The target is a bacterial 8-oxo-dGTP diphosphatase.

Target sequence: MKKQTPVKVVAAVIEKDGKVLIAKRRQGDILAGKWEFPGGKIDSGETAEEALKRELHEELDIETEVQDFICSSRYDYEHLSVELLAYRVLHISGDITPHVHDEVRWVLLDDLCAYDFPAANEEIVRRLSSCLDV

Starting nanobody, numbered sequentially along the chain: DVQLVESGGGVVQPGGSLRLSCVASGYLISYTANGWYRQAPGKEREKVAHIKPDGSTDYADSAKGRFTISRDESKNTVYLQMNSLRPEDTAAYYCRAVFGEVSLDYWGQGTLVTVSS

This is the structural model for those sequences.
């Protein structure tokens, strides 16, 4: 089997007062109605930190500081591998203004189970809360 | 090496038909939700049609009844059949693929459709 370098995607966990910021995918999007931690693909020549800052500025109009690594998860498709890297992120400045999402919401960690996430984001939820543990 | 390449655009008269193709390489289209979007000059990019891995489809109101999205997994290709074309359908048409588990998406470079007499 030929081993390929995975495509890397970053996700931001922005915490405030025991809550985290999640964003709802816009109606009309292929993933409409799902929630996610904001982020995106790492572009050629970027570090994970640079990608997070860029994505958060573009998507939410905020300036941020990347902090601790939380977890990674890997998804292998035939001919393609994807690795999602989740980081804690500090909100430095800017009013959170969703440009590509229908809604943003501050959610208590224990309430995250009530939201429908893509599989890779559910792994982040498991690291932040026991609400998905059975 | 994910790549989406659209083709099949061109110039047609009102009422005409075109079939757009999006050939995917570097992954299998069975893993993704796929869609067609369009952007007219000076306007925002908008949804035209989606097809999910389970085969279910969803259309913009402007496309319903005239356009059909389909796929052929043996050719790793997504299609948009466009019938009864109107001048307001003039736009660049883009193919999109989304890996739903990881929210990773890719876009093609687009193919131009011009509907004019």
């Amino acid at each position: 089997m030929k081993k390929q370098t995975p495509v890397k995607v970053v996700a931001a966990v922005i915490e405030k007062d025991g809550k985290v910021l999640i964003a709802k995918r816009r109606q009309g999007d292929i993933l409409a109605g799902k929630w996610e931690f904001p982020g995106g693909k790492i572009d050629s020549g970027e570090t994970a930190e640079e990608a997070l800052k860029r994505e958060l500025h573009e998507e939410l109009d905020i300036e941020t500081e990347v902090q601790d690594f939380i977890c990674s998860s890997r998804y292998d498709y035939e001919h393609l591998s994807v690795e999602l890297l989740a980081y804690r992120v500090l909100h430095i400045s800017g009013d959170i203004t969703p440009h590509v999402h229908d809604e943003v919401r501050w959610v208590l960690l224990d309430d995250l189970c009530a939201y429908d996430f893509p599989a890779a984001n559910e792994e982040i939820v498991r690291r932040l809360s026991s609400c998905l543990d059975v | 090496d994910v790549q989406l390449v659209e083709s099949g655009g061109g110039v047609v008269q009102p009422g005409g038909s075109l079939r757009l193709s999006c050939v995917a390489s570097g992954y299998l289209i069975s893993y993704t939700a796929n869609g067609w979007y369009r952007q007219a000059p000076g306007k925002e990019r908008e949804k035209v049609a989606h097809i999910k891995p389970d085969g279910s489809t969803d259309y913009a109101d402007s496309a319903k009844g005239r356009f059909t999205i389909s796929r052929d997994e043996s050719k790793n290709t997504v299609y948009l059949q466009m019938n009864s074309l109107r001048p307001e359908d003039t736009a660049a048409y883009y193919c999109r693929a989304v890996f739903g588990e990881v929210s990773l998406d890719y876009w093609g470079q687009g193919t131009l459709v011009t509907v004019s007499s």

All structures and binding outcomes described here are computational predictions, and none has been measured.

Trial 1 applies p.Phe99Trp + p.Glu101Asp to CDR3 and ranks about level with the starting design, which remains the reference. Trp99 lies against target Tyr77 and Leu80, as phenylalanine does. The shorter Asp101 loses the contact with target Tyr75 and the hydrogen bond to Tyr77, but keeps the backbone hydrogen bond with Ala120. New contacts from binder Leu28 to target His79 and from binder Tyr106 to target Lys41 may offset these losses.

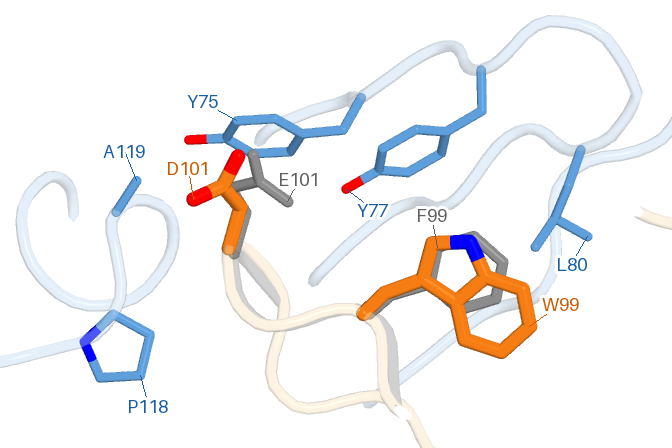
Substitutions p.Phe99Trp + p.Glu101Asp near target Tyr75, Tyr77, Leu80 and Ala119, with old side chains in gray, new ones in orange and target residues in blue. Here and below, any dashes link polar atoms that lie close in one sampled model; the text follows the consensus of the predictions, so the two can differ.

In trial 2, p.Val102Ser ranks far lower than the reference. Val102 of CDR3 rests on Tyr75 and Val82, both in target strands, whereas the serine variant cannot be placed on the target with confidence. A small hydroxyl side chain is probably a poor cover for this nonpolar patch.

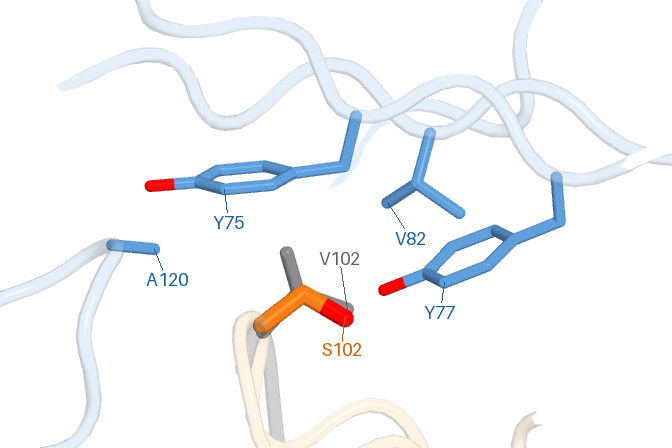
Substitution p.Val102Ser beside target Tyr75, Tyr77, Val82 and Ala120.

Trial 3, p.Leu104Thr, also ranks lower. Leu104 of CDR3 spans target Val7, Lys41 and Val82, and threonine reaches only Val82. Binder Asp105 gains a backbone hydrogen bond to target Lys41, but this apparently does not repay the lost hydrophobic coverage.

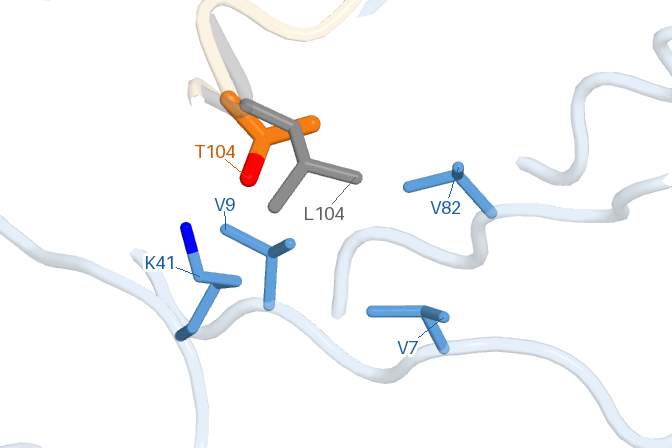
Substitution p.Leu104Thr with target Val7, Val9, Lys41 and Val82.

Trial 4 combines p.Tyr27Phe + p.Ala33Pro in CDR1 and ranks below the reference. In the reference, Tyr27 grazes target Glu78 and Leu80, and Ala33 sits against target Ile30. The variant yields no reliable complex. Proline removes a backbone NH and may distort the end of CDR1, although its effect cannot be separated from the loss of the tyrosine hydroxyl.

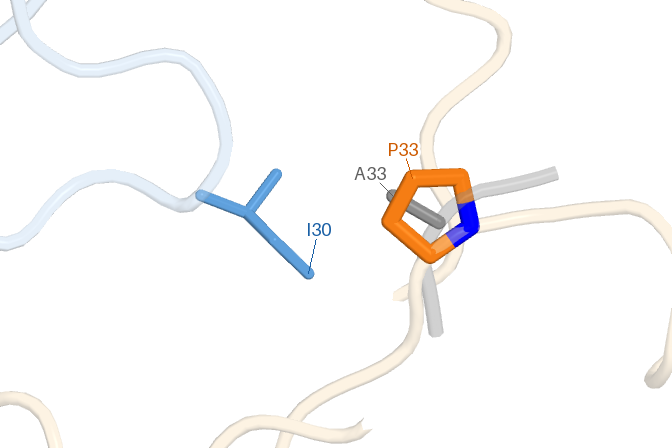
Substitution p.Ala33Pro next to target Ile30.

With p.Tyr31Met + p.Tyr106Asp, trial 5 ranks lower. Tyr31 of CDR1 normally lies on target Tyr77 and Glu78, while Tyr106 of CDR3 only brushes target Val7 and Lys41. The variant's placement is too uncertain for new contacts to be read, and the loss of either aromatic ring could be responsible.

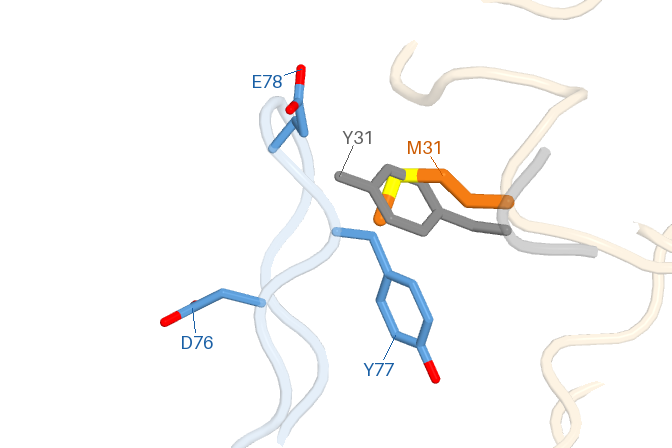
Substitution p.Tyr31Met near target Asp76, Tyr77 and Glu78.

Trial 6 introduces p.Tyr31His + p.Glu101Phe, and the design ranks lower. His31 keeps target Tyr77 but loses Glu78. Phe101 spreads over target Ser73, Arg74, Tyr75, Ala119 and Ala120 and keeps backbone hydrogen bonding, but cannot make the glutamate's hydrogen bond to Tyr77. Binder Val102 also leaves target Tyr75 for Val9 and Leu84. A wider footprint is thus no guarantee of improvement, though neither substitution can be blamed individually.

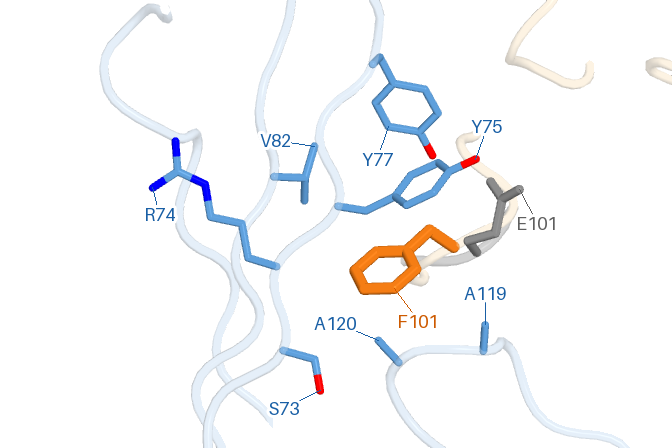
Substitution p.Glu101Phe among target Ser73, Arg74, Tyr75, Tyr77, Ala119 and Ala120.

In trial 7, p.Leu28Met leaves the ranking essentially unchanged. This CDR1 residue trades contact with target Glu78 for contact with the adjacent His79, which suggests that the target loop does not need an exact fit here.

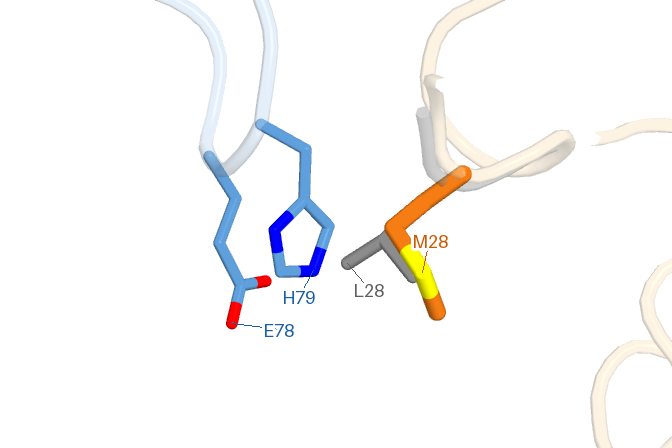
Substitution p.Leu28Met beside target Glu78 and His79.

Trial 8 tests p.Glu101Pro, which ranks lower. Proline retains the contact with target Tyr75 and the backbone hydrogen bond with Ala120, but gives up the contact with Ala119 and the hydrogen bond to Tyr77. Aspartate also lacks that bond in trial 1, without a net penalty, so the missing charge, the lost Ala119 contact or a stiffer backbone may matter too.

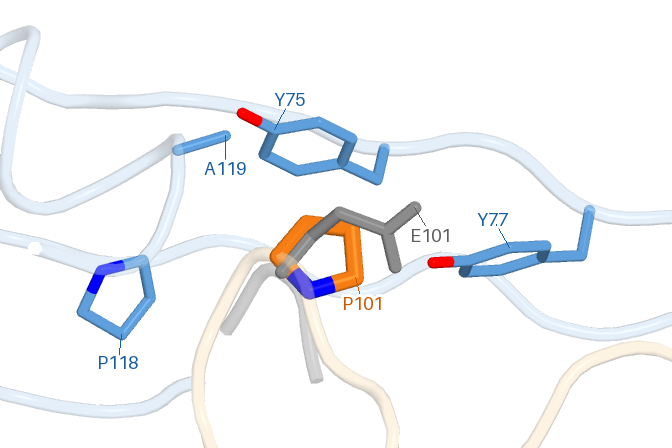
Substitution p.Glu101Pro with target Tyr75, Tyr77, Pro118 and Ala119.

Trial 9, p.Leu28Phe, ranks on a par with the reference. The ring keeps leucine's contact with target Glu78 and adds His79, but the extra coverage of this polar loop brings no evident benefit.

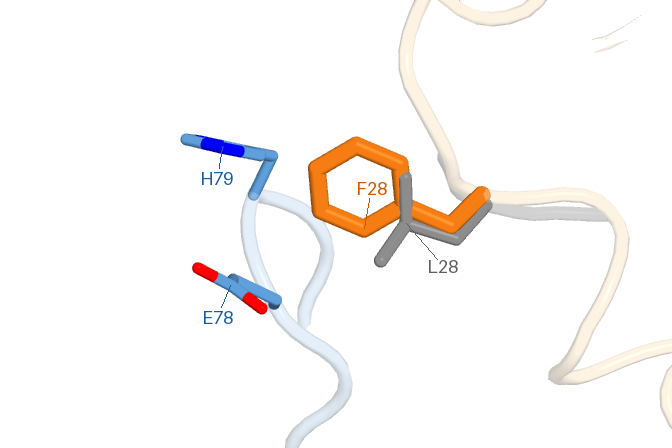
Substitution p.Leu28Phe beside target Glu78 and His79.

In trial 10, p.Phe99Tyr + p.Tyr106Trp ranks lower. Tyr99 forms a hydrogen bond to target Tyr77 and reaches Val82, but leaves Leu80, while Trp106 stays at the margin. Binder Val2 also loses target Leu80, and binder Glu101 loses target Tyr75. Poorer burial of Leu80 is a plausible cost, although the pairing leaves the cause open.

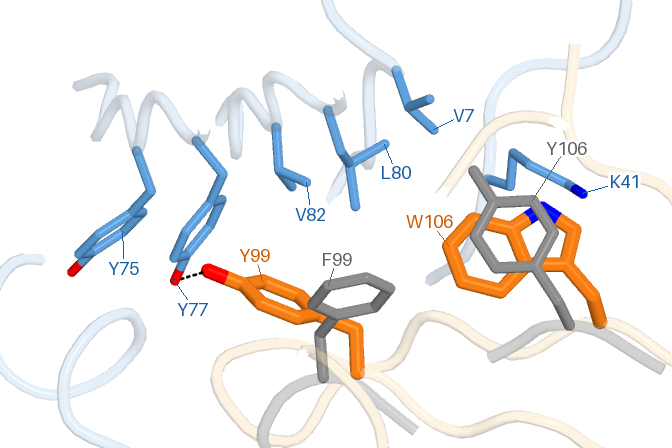
Substitutions p.Phe99Tyr + p.Tyr106Trp with target Val7, Lys41, Tyr75, Tyr77, Leu80 and Val82.

Trial 11 makes the CDR3 substitution p.Gly100Glu, which ranks higher and becomes the reference. Glycine scarcely reaches target Leu31 and Pro118, whereas glutamate settles against Leu31. No salt bridge appears, so the gain may come from the side chain's methylene groups covering the leucine, or from a less flexible CDR3 backbone.

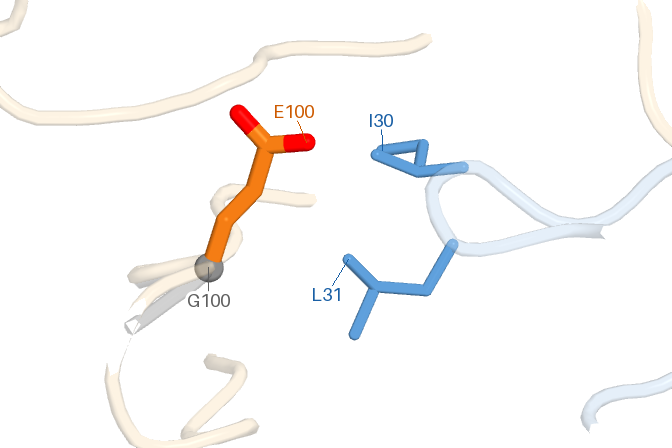
Substitution p.Gly100Glu near target Ile30 and Leu31.

In trial 12, p.Lys52Ser ranks about the same as the new reference. Lys52 of CDR2 has only a glancing contact with target Ile30, and serine has no persistent partner. The lysine appears to contribute little.

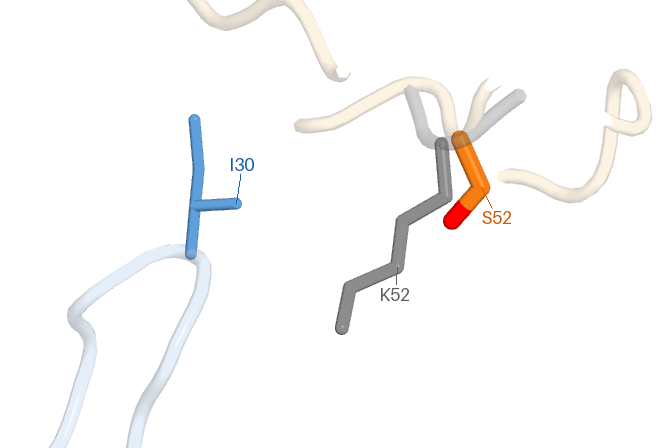
Substitution p.Lys52Ser near target Ile30.

Trial 13 pairs p.Leu28Pro + p.Val102Pro and ranks far lower. Pro28 moves from target Glu78 to His79, and Pro102 keeps target Tyr75 and Val82 while adding Leu84 and Ala120. Next to it, the hydrogen bonds of binder Glu101 rearrange: its backbone replaces its side chain at target Tyr77, and its backbone pairing with Ala119 gives way to a side-chain bond. Disturbed CDR3 geometry is a reasonable explanation, but Pro28 may share the cost.

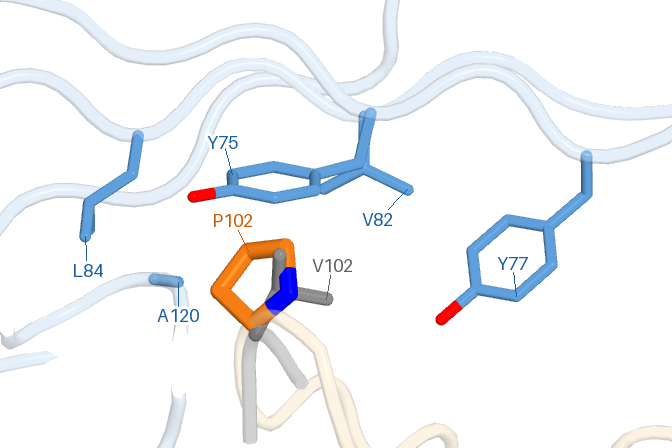
Substitution p.Val102Pro among target Tyr75, Tyr77, Val82, Leu84 and Ala120.

For trial 14, p.Leu28Ser + p.Tyr31Asp, the ranking holds steady. Ser28 makes only faint contact with target Glu78 and His79. Asp31 stays against target Tyr77 and hydrogen bonds to the backbone of Glu78, perhaps compensating for the missing ring. In this combination, CDR1 does without either large side chain.

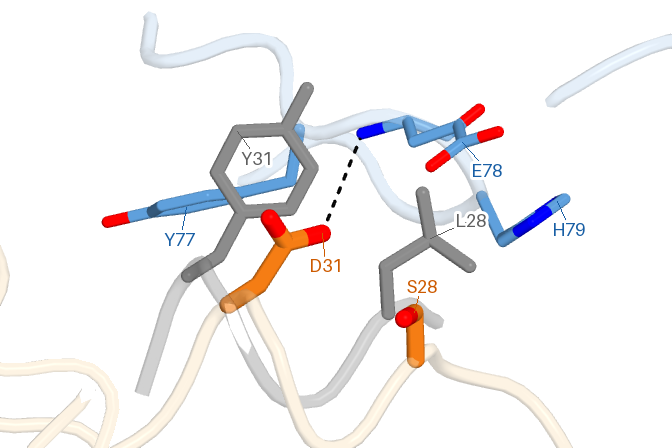
Substitutions p.Leu28Ser + p.Tyr31Asp with target Tyr77, Glu78 and His79.

Trial 15, p.Ala33Ile, neither gains nor loses appreciably in rank. Isoleucine meets target Ile30 as alanine does, and binder framework residue Tyr37 now touches Ile30 too. There seems to be room for the added bulk, but no reward for it.

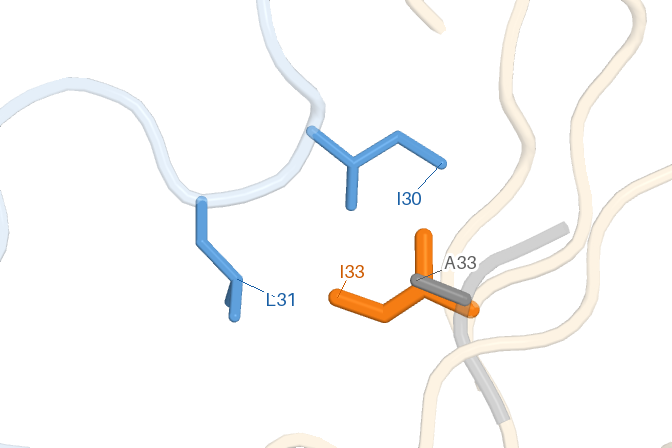
Substitution p.Ala33Ile beside target Ile30 and Leu31.

In trial 16, p.Lys52Tyr + p.Arg96Val ranks far higher and becomes the reference, with Glu100 retained. Arg96 of CDR3 forms a salt bridge with target Asp29, but also lies near the like-charged target Arg25, and valine removes both interactions. Val96 and Tyr52 each only skim target Ile30. The new contacts arise elsewhere: binder Tyr37 meets target Gly28 and hydrogen bonds to the backbone of Ile30, and binder His50 hydrogen bonds to the backbone of Gly28. Removing the long cation may relieve repulsion and let this target loop sit closer, although neither substitution is tested alone.

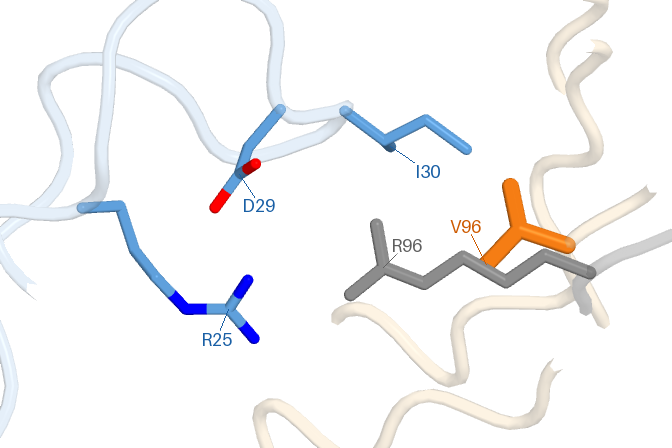
Substitution p.Arg96Val with target Arg25, Asp29 and Ile30.

Trial 17 applies p.Phe99Val, which ranks far lower. Valine keeps target Tyr77 but no longer reaches Leu80. Further along CDR3, Glu101 loses its backbone hydrogen bond with target Ala119, Ser103 its hydrogen bond to target Arg25, and Leu104 its contact with target Val82. The ring therefore appears both to cover Leu80 and to hold the binder loop in position.

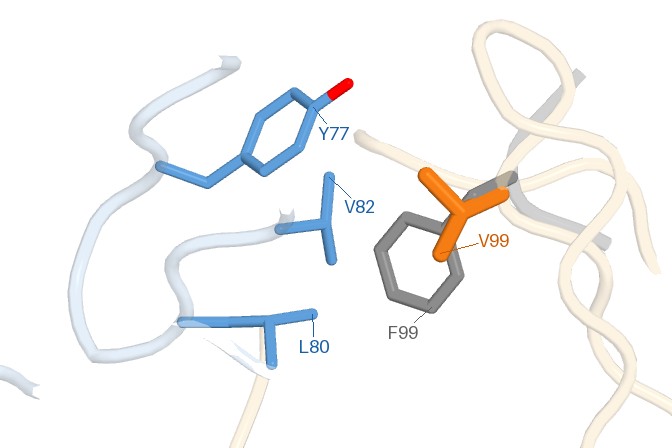
Substitution p.Phe99Val with target Tyr77, Leu80 and Val82.

The best design is that of trial 16, which carries p.Lys52Tyr + p.Arg96Val + p.Gly100Glu. It ranks far higher than the starting nanobody, and its interface is predicted with confidence.

Final sequence: DVQLVESGGGVVQPGGSLRLSCVASGYLISYTANGWYRQAPGKEREKVAHIYPDGSTDYADSAKGRFTISRDESKNTVYLQMNSLRPEDTAAYYCVAVFEEVSLDYWGQGTLVTVSS

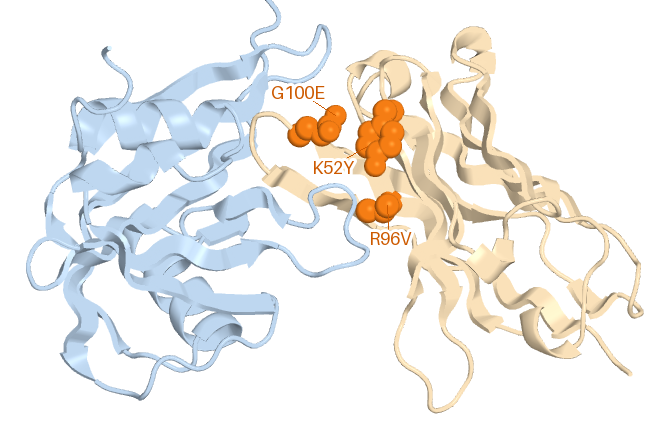
The final complex, with the target in pale blue, the binder in pale orange and the side chains that differ from the start as orange spheres.

The predictions favor a binder whose CDR3 covers the target's nonpolar surface while preserving backbone hydrogen bonds to its helical residues Ala119 and Ala120. Binder position 99 is best served by an aromatic ring that spans target Tyr77 and Leu80, as phenylalanine does and tryptophan can. Valine at binder position 102 suits target Tyr75 and Val82, and leucine at 104 suits target Val82 and Lys41. Glutamate is preferred to glycine at binder position 100, against target Leu31, and an acidic residue fits at 101, where glutamate hydrogen bonds to target Tyr77.

Around the target loop from Gly28 to Leu31, the favored arrangement has valine at binder position 96, together with Tyr52, and backbone hydrogen bonds from binder Tyr37 and His50. Nearby, target Arg25 finds partners in binder Ser103, through a hydrogen bond, and Asp105, through a salt bridge. Binder position 28 accepts varied side chains, and extra bulk there or at 33 gains little. The predictions argue against small polar residues at binder positions 102 and 104, loss of the ring at 99, proline at 101 and, less certainly, proline at 33 or 102. They also suggest avoiding a positive charge near target Arg25, even one that makes a salt bridge with Asp29.